Researcher: The target is mitochondrial 3-hydroxyisobutyryl-CoA hydrolase from Meloidogyne, possibly just one domain. Its site is mostly helical, mixing charged and hydrophobic side chains. The binder is an antibody Fv.

Target: MSPTSLKITFRQILLGKKLKFSEVFPIEFRLSQRFICDHDFHEGCRAILIDKDKNPKWQPSTLKEVSESKVEYYFSKFDEVEKELIV

Starting Fv: VH: QVQLQQSGAELAKPGASVNLSCKASGYTFSDNRMHWVKQRPGQGLEWIGYILPYFGIISYNQQFKDKATLTADKSSSTAYMQLSRLTYEDSSVYYCAREYDEFDTDDGYIDVWGTGTTVTVSS VL: DVLMTQIPLSLPVSLGDQASISCRSSQNLLDSDYGQLLEWYLQKPGQSPKLLIYKASNRASGVPDRFSGSGSGTDFTLKISRVEAEDLGVYYCFQSNHIPYTFGSGTKLEIK

The two are predicted to dock like this:
Amino acid sequence: MSPTSLKITFRQILLGKKLKFSEVFPIEFRLSQRFICDHDFHEGCRAILIDKDKNPKWQPSTLKEVSESKVEYYFSKFDEVEKELIV
Amino acid sequence: QVQLQQSGAELAKPGASVNLSCKASGYTFSDNRMHWVKQRPGQGLEWIGYILPYFGIISYNQQFKDKATLTADKSSSTAYMQLSRLTYEDSSVYYCAREYDEFDTDDGYIDVWGTGTTVTVSS
Amino acid sequence: DVLMTQIPLSLPVSLGDQASISCRSSQNLLDSDYGQLLEWYLQKPGQSPKLLIYKASNRASGVPDRFSGSGSGTDFTLKISRVEAEDLGVYYCFQSNHIPYTFGSGTKLEIK
């Protein structure tokens, strides 16, 4: 599992304790939309499903290299540009 | 210790807008919902809505969704409420109030209230 | 919207009396995960509201034990076992189980 996905999943579990039911869907939608645009989603598909080498090259490659600002981005409100891209 | 310091009194004309602020200290601002409550002179309390600053998630009382706009600036630990298209009915004291969850679950409750901001709408 | 009915609207007392304030909600305030989503606040003249009781029966930090909350579902009570001068003001119940969140109309505790 990619370091980015691990760090975001861990943060989602911690924050999810604090979320009301009505708050969950907006957050899960943000995460899914950003994850499918991430390098590591496409690299995972390449390594497991397309090339089947089972040797994904994650970016970043370690948990420490996943910046706090990247994690916060995944959970943040969509900006106007992002809103225009969501179909 | 937790404190919510609200901006000073506002005098505005009908049709104008005002922006109220609520500066938080003594806790992690981004992790806790900030509520806004209206109190008309000599009357009870009306819940306007809340913002959860970390996520920018907002819940409005539908009565206020076209009147109030809630925002937050995490870097300054400040919540804002803009009131638009003011009428005499908007003359009130407005409170911010923090939701607290002692055990880091989602079963929080409003525990600390701001100092209040008086808005007076007069021609 | 959940209607929160407080009784009485005005409660004149002598210092040292017991006081009892009722709050009835039009809908059940029990959340299966979080308990009774009902709070009590006191607003003294010229001040902001202050939390007394959270989740129907828990005293907030610094609240004297002469204050107690009870009730479940739709019927809730705040009791003050021996009223002191600093207890005077307006008491509000508040529910956060159903959006929009709503306050009771208030009960003014005042000297006879």

Modeller: Every structure and outcome here is a computer prediction, not a measurement. Numbering is sequential along each chain; H: and L: mark the antibody's heavy and light chains, and target residues have no prefix.

Researcher: What does H:L52→M/H:F55→I do in CDR-H2?

Modeller: H:L52 grazes L19 and E23, while H:F55 rests against L15, L19, I27 and F75, its backbone hydrogen-bonding to R30. The variant ranks lower than the start, our baseline. No reliable pose emerges, leaving the cause unclear.

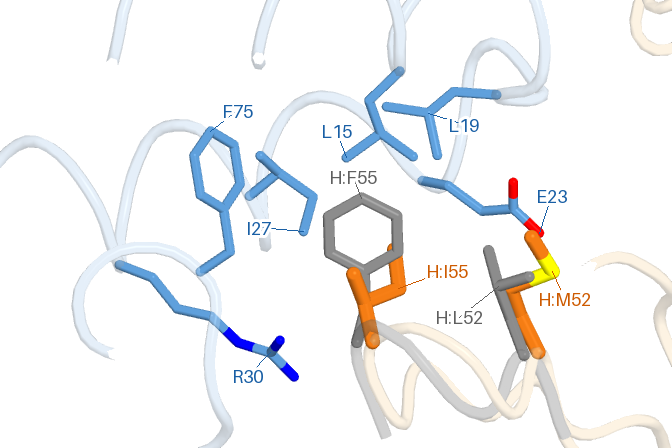
H:L52→M/H:F55→I near L15, I27 and F75, with old side chains gray, new ones orange and target residues blue. Dashes in these pictures mark polar contacts in a single prediction; the text goes by what most predictions agree on, which may be fewer bonds.

Researcher: And H:R33→Q/H:Y50→L/H:G56→R/H:D106→N?

Modeller: H:R33 in CDR-H1 salt-bridges E23, hydrogen-bonds to K18's backbone and lies against the like-charged K20. H:Y50 contacts K20 and hydrogen-bonds to E23, H:G56 brushes R30 and K77, and H:D106 meets K17 and K18. The modelled interaction gets much weaker, with no dependable placement. Losing both bonds to E23 may contribute.

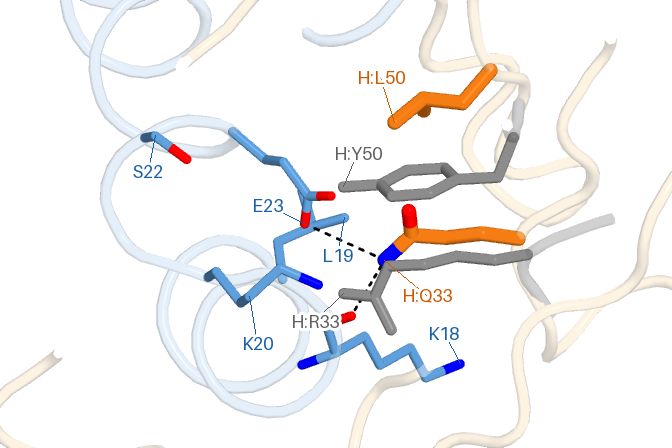
H:R33→Q/H:Y50→L near K18, K20 and E23.

Researcher: What about H:L52→I/H:F55→M/H:D104→G/L:Y101→L?

Modeller: Besides the CDR-H2 contacts described, H:D104 skims K17 and K18, and L:Y101 skims K20. This is computed to be unfavorable. The pose is uncertain, so no swap can be singled out.

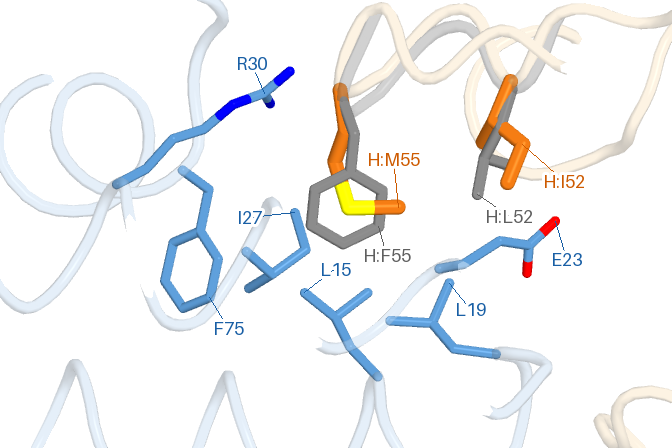
H:L52→I/H:F55→M near L15, L19 and I27.

Researcher: How does H:D31→S/H:R33→S/H:T105→S/L:Y101→F fare?

Modeller: H:D31 salt-bridges K18 and H:R33 pairs with E23; H:T105 lightly touches K17 and K18, as L:Y101 does K20. It ranks far lower, without a convincing pose, perhaps because serines cannot replace those charge pairs.

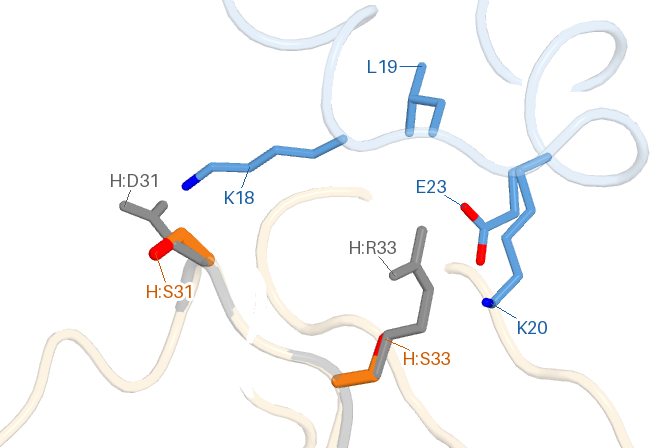
H:D31→S/H:R33→S near K18 and E23, superimposed on the baseline pose.

Researcher: What happens with H:F55→T/H:D101→S/H:F103→A/L:Y101→E?

Modeller: H:F55 covers the hydrophobic patch, H:D101 and H:F103 in CDR-H3 have no lasting contacts, and L:Y101 grazes K20. The modelled interaction gets stronger, making this the baseline. H:T55 keeps I27 and the R30 bond, adding a backbone hydrogen bond with K77. H:S101 brushes K18, H:A103 nestles against K17 and K18, and L:E101 salt-bridges K20. Charge pairing and reduced bulk may both help.

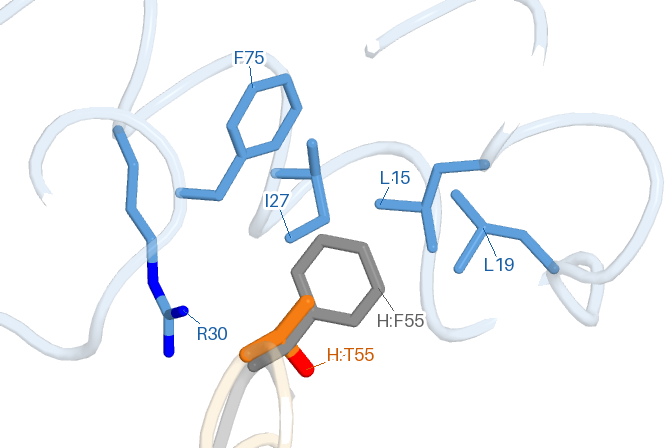
H:F55→T near L15, I27 and R30.

Researcher: And H:L52→D/L:Y34→I?

Modeller: Both contacts are light: H:L52 with L19 and E23, and L:Y34 in CDR-L1 with K17 and L19. The pair is computed to be strongly unfavorable, and cannot be placed reliably. Aspartate may be repelled by E23.

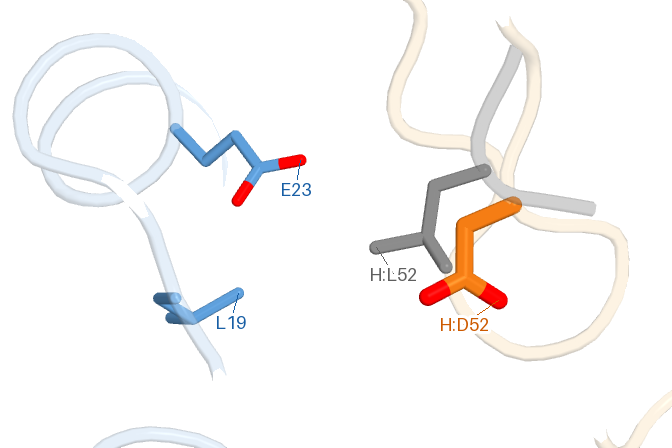
H:L52→D near L19 and E23.

Researcher: What about H:D31→N/H:L52→F?

Modeller: H:D31 now only grazes K18, and H:L52 still skims L19 and E23. This variant ranks higher and becomes the baseline. H:N31 makes a backbone hydrogen bond with K18, H:F52 reaches L15, and L:Y34 gains a hydrogen bond to K17's backbone. The ring plausibly covers hydrophobic surface that leucine misses, though the swaps are not separated.

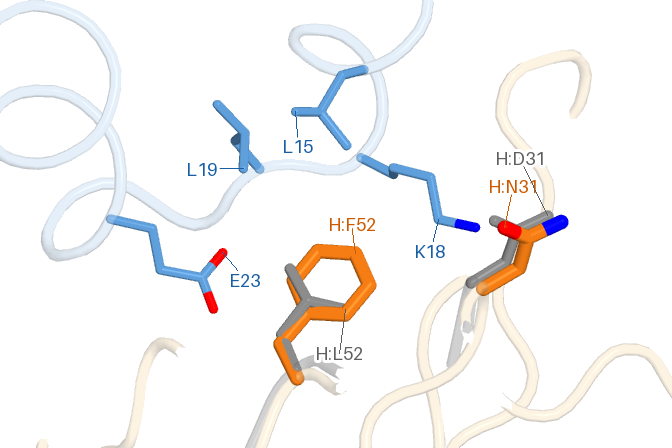
H:D31→N/H:L52→F near L15 and K18.

Researcher: How does H:F52→Y/H:Y54→V compare?

Modeller: H:F52 leans on L15; H:Y54 hydrogen-bonds to R11 and lies against E72 and F75. The modelled interaction gets weaker. Both new residues make only glancing contacts, and although H:T55 gains L15, the H:N31 and L:Y34 hydrogen bonds disappear. Valine probably cannot span tyrosine's reach.

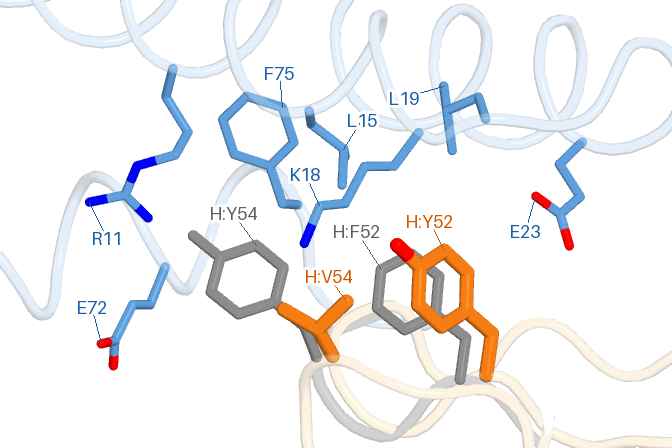
H:F52→Y/H:Y54→V near R11, L15 and F75.

Researcher: And H:F52→L/H:Y54→W?

Modeller: These replace the same rings, touching L15 and R11, E72 and F75 respectively. The variant ranks far lower. H:W54 meets L15 and F75 but misses R11, H:L52 only brushes L19 and E23, and those same hydrogen bonds vanish. Bulk apparently cannot substitute for tyrosine's hydroxyl, though losing H:F52 may matter too.

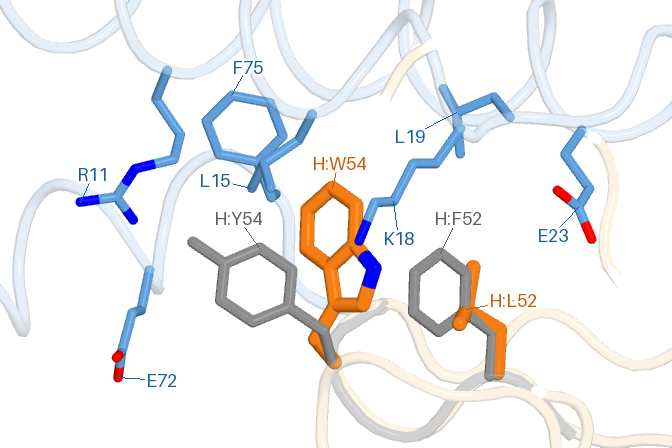
H:F52→L/H:Y54→W near R11, L15 and F75.

Researcher: What does H:S30→T/H:I57→L do?

Modeller: H:S30 has no stable contact, and H:I57 sits against E23 and I27. The ranking is essentially unchanged, so the baseline stays. H:T30 remains uninvolved, while H:L57 adds P26 and R30. Extra contacts need not bring a predicted gain.

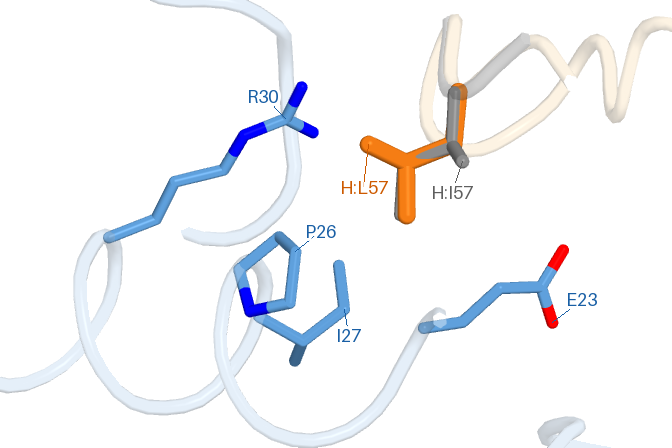
H:I57→L near E23, P26, I27 and R30.

Researcher: What about H:G108→L/L:Y34→F?

Modeller: H:G108 in CDR-H3 makes no persistent contact, and L:Y34 hydrogen-bonds to K17's backbone. The pair is computed to be favorable and becomes the baseline. H:L108 lies along K20, and L:F34 against K18 and L19; H:Y54 gains L15, and H:S101 settles against K18. Covering leucine and the lysines' hydrocarbon stems may outweigh the lost bond.

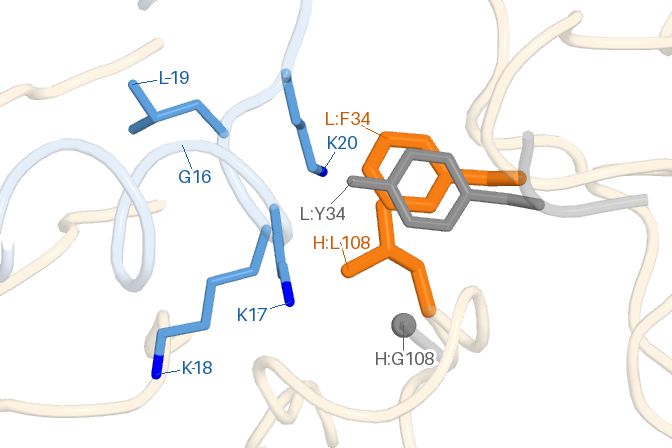
H:G108→L/L:Y34→F near K18, L19 and K20.

Researcher: And H:R33→L/H:F52→H?

Modeller: H:R33 engages K18, K20 and E23, and H:F52 covers L15. The modelled interaction gets far weaker, with no trustworthy pose. Leucine cannot salt-bridge, and histidine probably suits L15 less well.

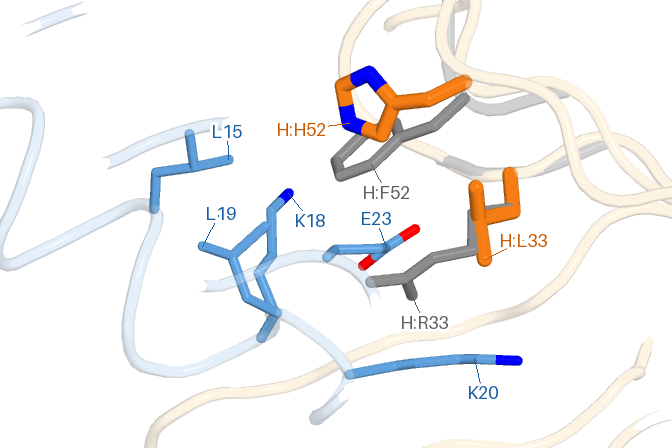
H:R33→L/H:F52→H near L15 and E23, superimposed on the baseline pose.

Researcher: How does H:N31→S/H:R33→N/H:T55→F/L:F34→L fare?

Modeller: H:N31 and H:R33 bond to K18, the arginine also to E23. H:T55 contacts I27 and R30, and L:F34 covers K18 and L19. It ranks much lower, and its placement is unresolved. Losing arginine is a recurring suspect, though never the only change.

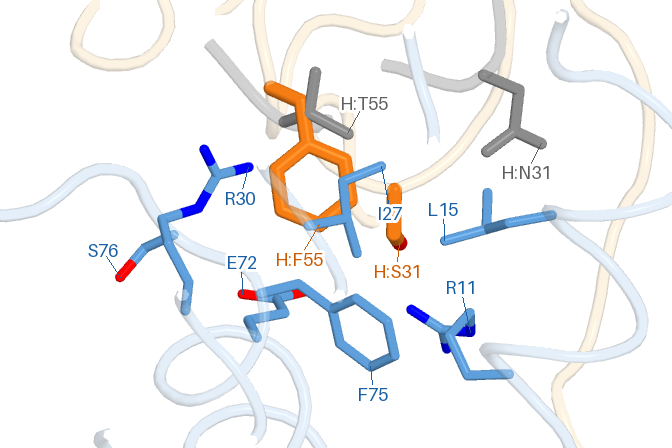
H:N31→S/H:T55→F, with L15, I27, R30 and F75 drawn.

Researcher: What happens with H:S101→D/H:L108→W?

Modeller: H:S101 rests against K18, and H:L108 against K20. The change is computed to be unfavorable. H:D101 gains a K18 salt bridge and H:W108 retains K20, but L:F34 loses K18 and L19. The larger ring may disturb neighboring packing.

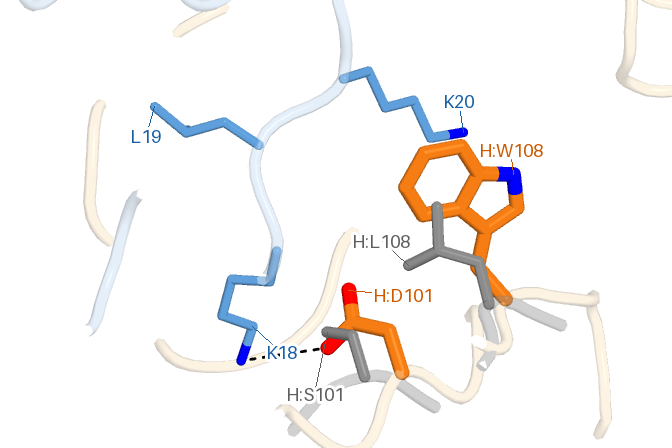
H:S101→D/H:L108→W near K18, L19 and K20.

Researcher: And H:Y50→V/L:I99→L?

Modeller: H:Y50 lies against K20 and E23, hydrogen-bonding to the latter, while L:I99 in CDR-L3 grazes S22. The modelled interaction gets weaker. Neither replacement holds a contact, and tyrosine's reach and hydroxyl are probably the greater loss.

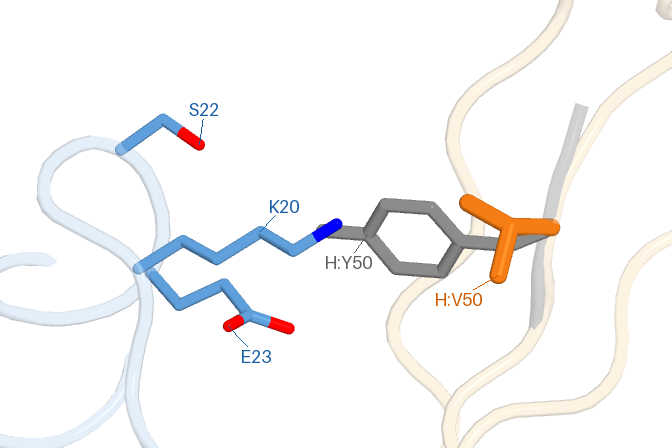
H:Y50→V near K20, S22 and E23.

Researcher: What about H:R33→H/H:T55→D/H:S101→E/H:A103→E?

Modeller: H:R33 pairs with E23, H:T55 meets I27 and R30, H:S101 touches K18, and H:A103 sits against L14 and K17. This is computed to be highly unfavorable, yielding no credible pose. Besides the lost arginine, acids beside I27 and L14 may fit poorly.

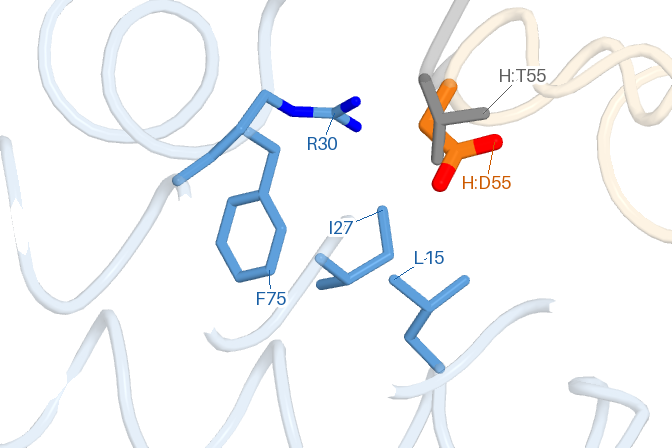
H:T55→D near L15, I27 and R30.

Researcher: And H:R33→S/H:E99→F?

Modeller: H:R33 salt-bridges E23, and H:E99 in CDR-H3 salt-bridges K20. The variant ranks far lower and has no well-defined pose, plausibly because both charge pairs are removed.

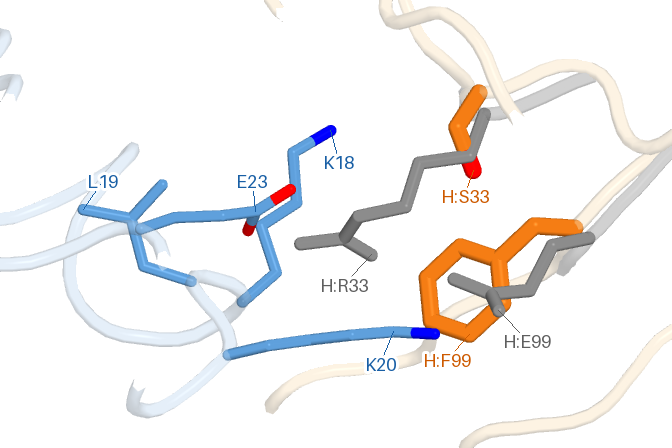
H:R33→S/H:E99→F near K20 and E23, superimposed on the baseline pose.

Researcher: Which design comes out best?

Modeller: The baseline carrying H:D31→N/H:L52→F/H:F55→T/H:D101→S/H:F103→A/H:G108→L/L:Y34→F/L:Y101→E. It ranks far higher than the start, with moderate confidence in its predicted interface.

Final Fv: VH: QVQLQQSGAELAKPGASVNLSCKASGYTFSNNRMHWVKQRPGQGLEWIGYIFPYTGIISYNQQFKDKATLTADKSSSTAYMQLSRLTYEDSSVYYCAREYSEADTDDLYIDVWGTGTTVTVSS VL: DVLMTQIPLSLPVSLGDQASISCRSSQNLLDSDFGQLLEWYLQKPGQSPKLLIYKASNRASGVPDRFSGSGSGTDFTLKISRVEAEDLGVYYCFQSNHIPETFGSGTKLEIK

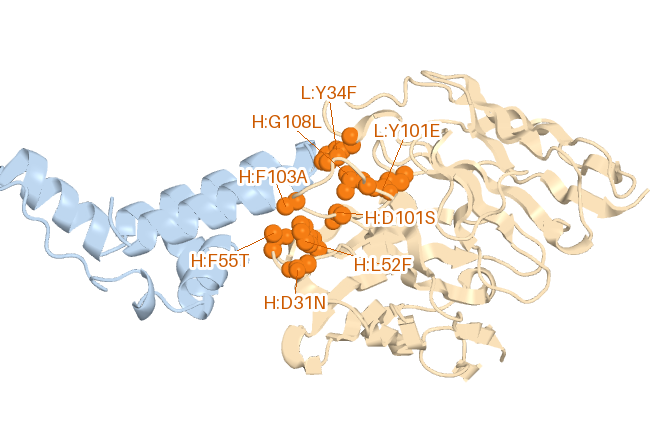
The final complex, with the target pale blue, the binder pale orange and side chains differing from the start as orange spheres.

Researcher: What does this target want from a binder?

Modeller: The predictions favor matched charges around K20 and E23: acidic H:E99 and L:E101 for the lysine, and H:R33 with H:Y50's hydroxyl for the glutamate. They favor aromatic H:F52 and H:Y54 over L15, with the tyrosine also reaching R11 and F75, and compact H:T55 plus aliphatic H:I57 beside I27. Along L14 and K17 through K20, they favor neutral H:N31, small H:S101 and H:A103, and hydrophobic H:L108 and L:F34.

Because swaps come in groups, individual preferences remain inferences. Still, the predictions argue against replacing H:R33, H:Y50 or H:Y54, putting an acid at H:52, or adding bulk or charge at the expense of neighboring packing.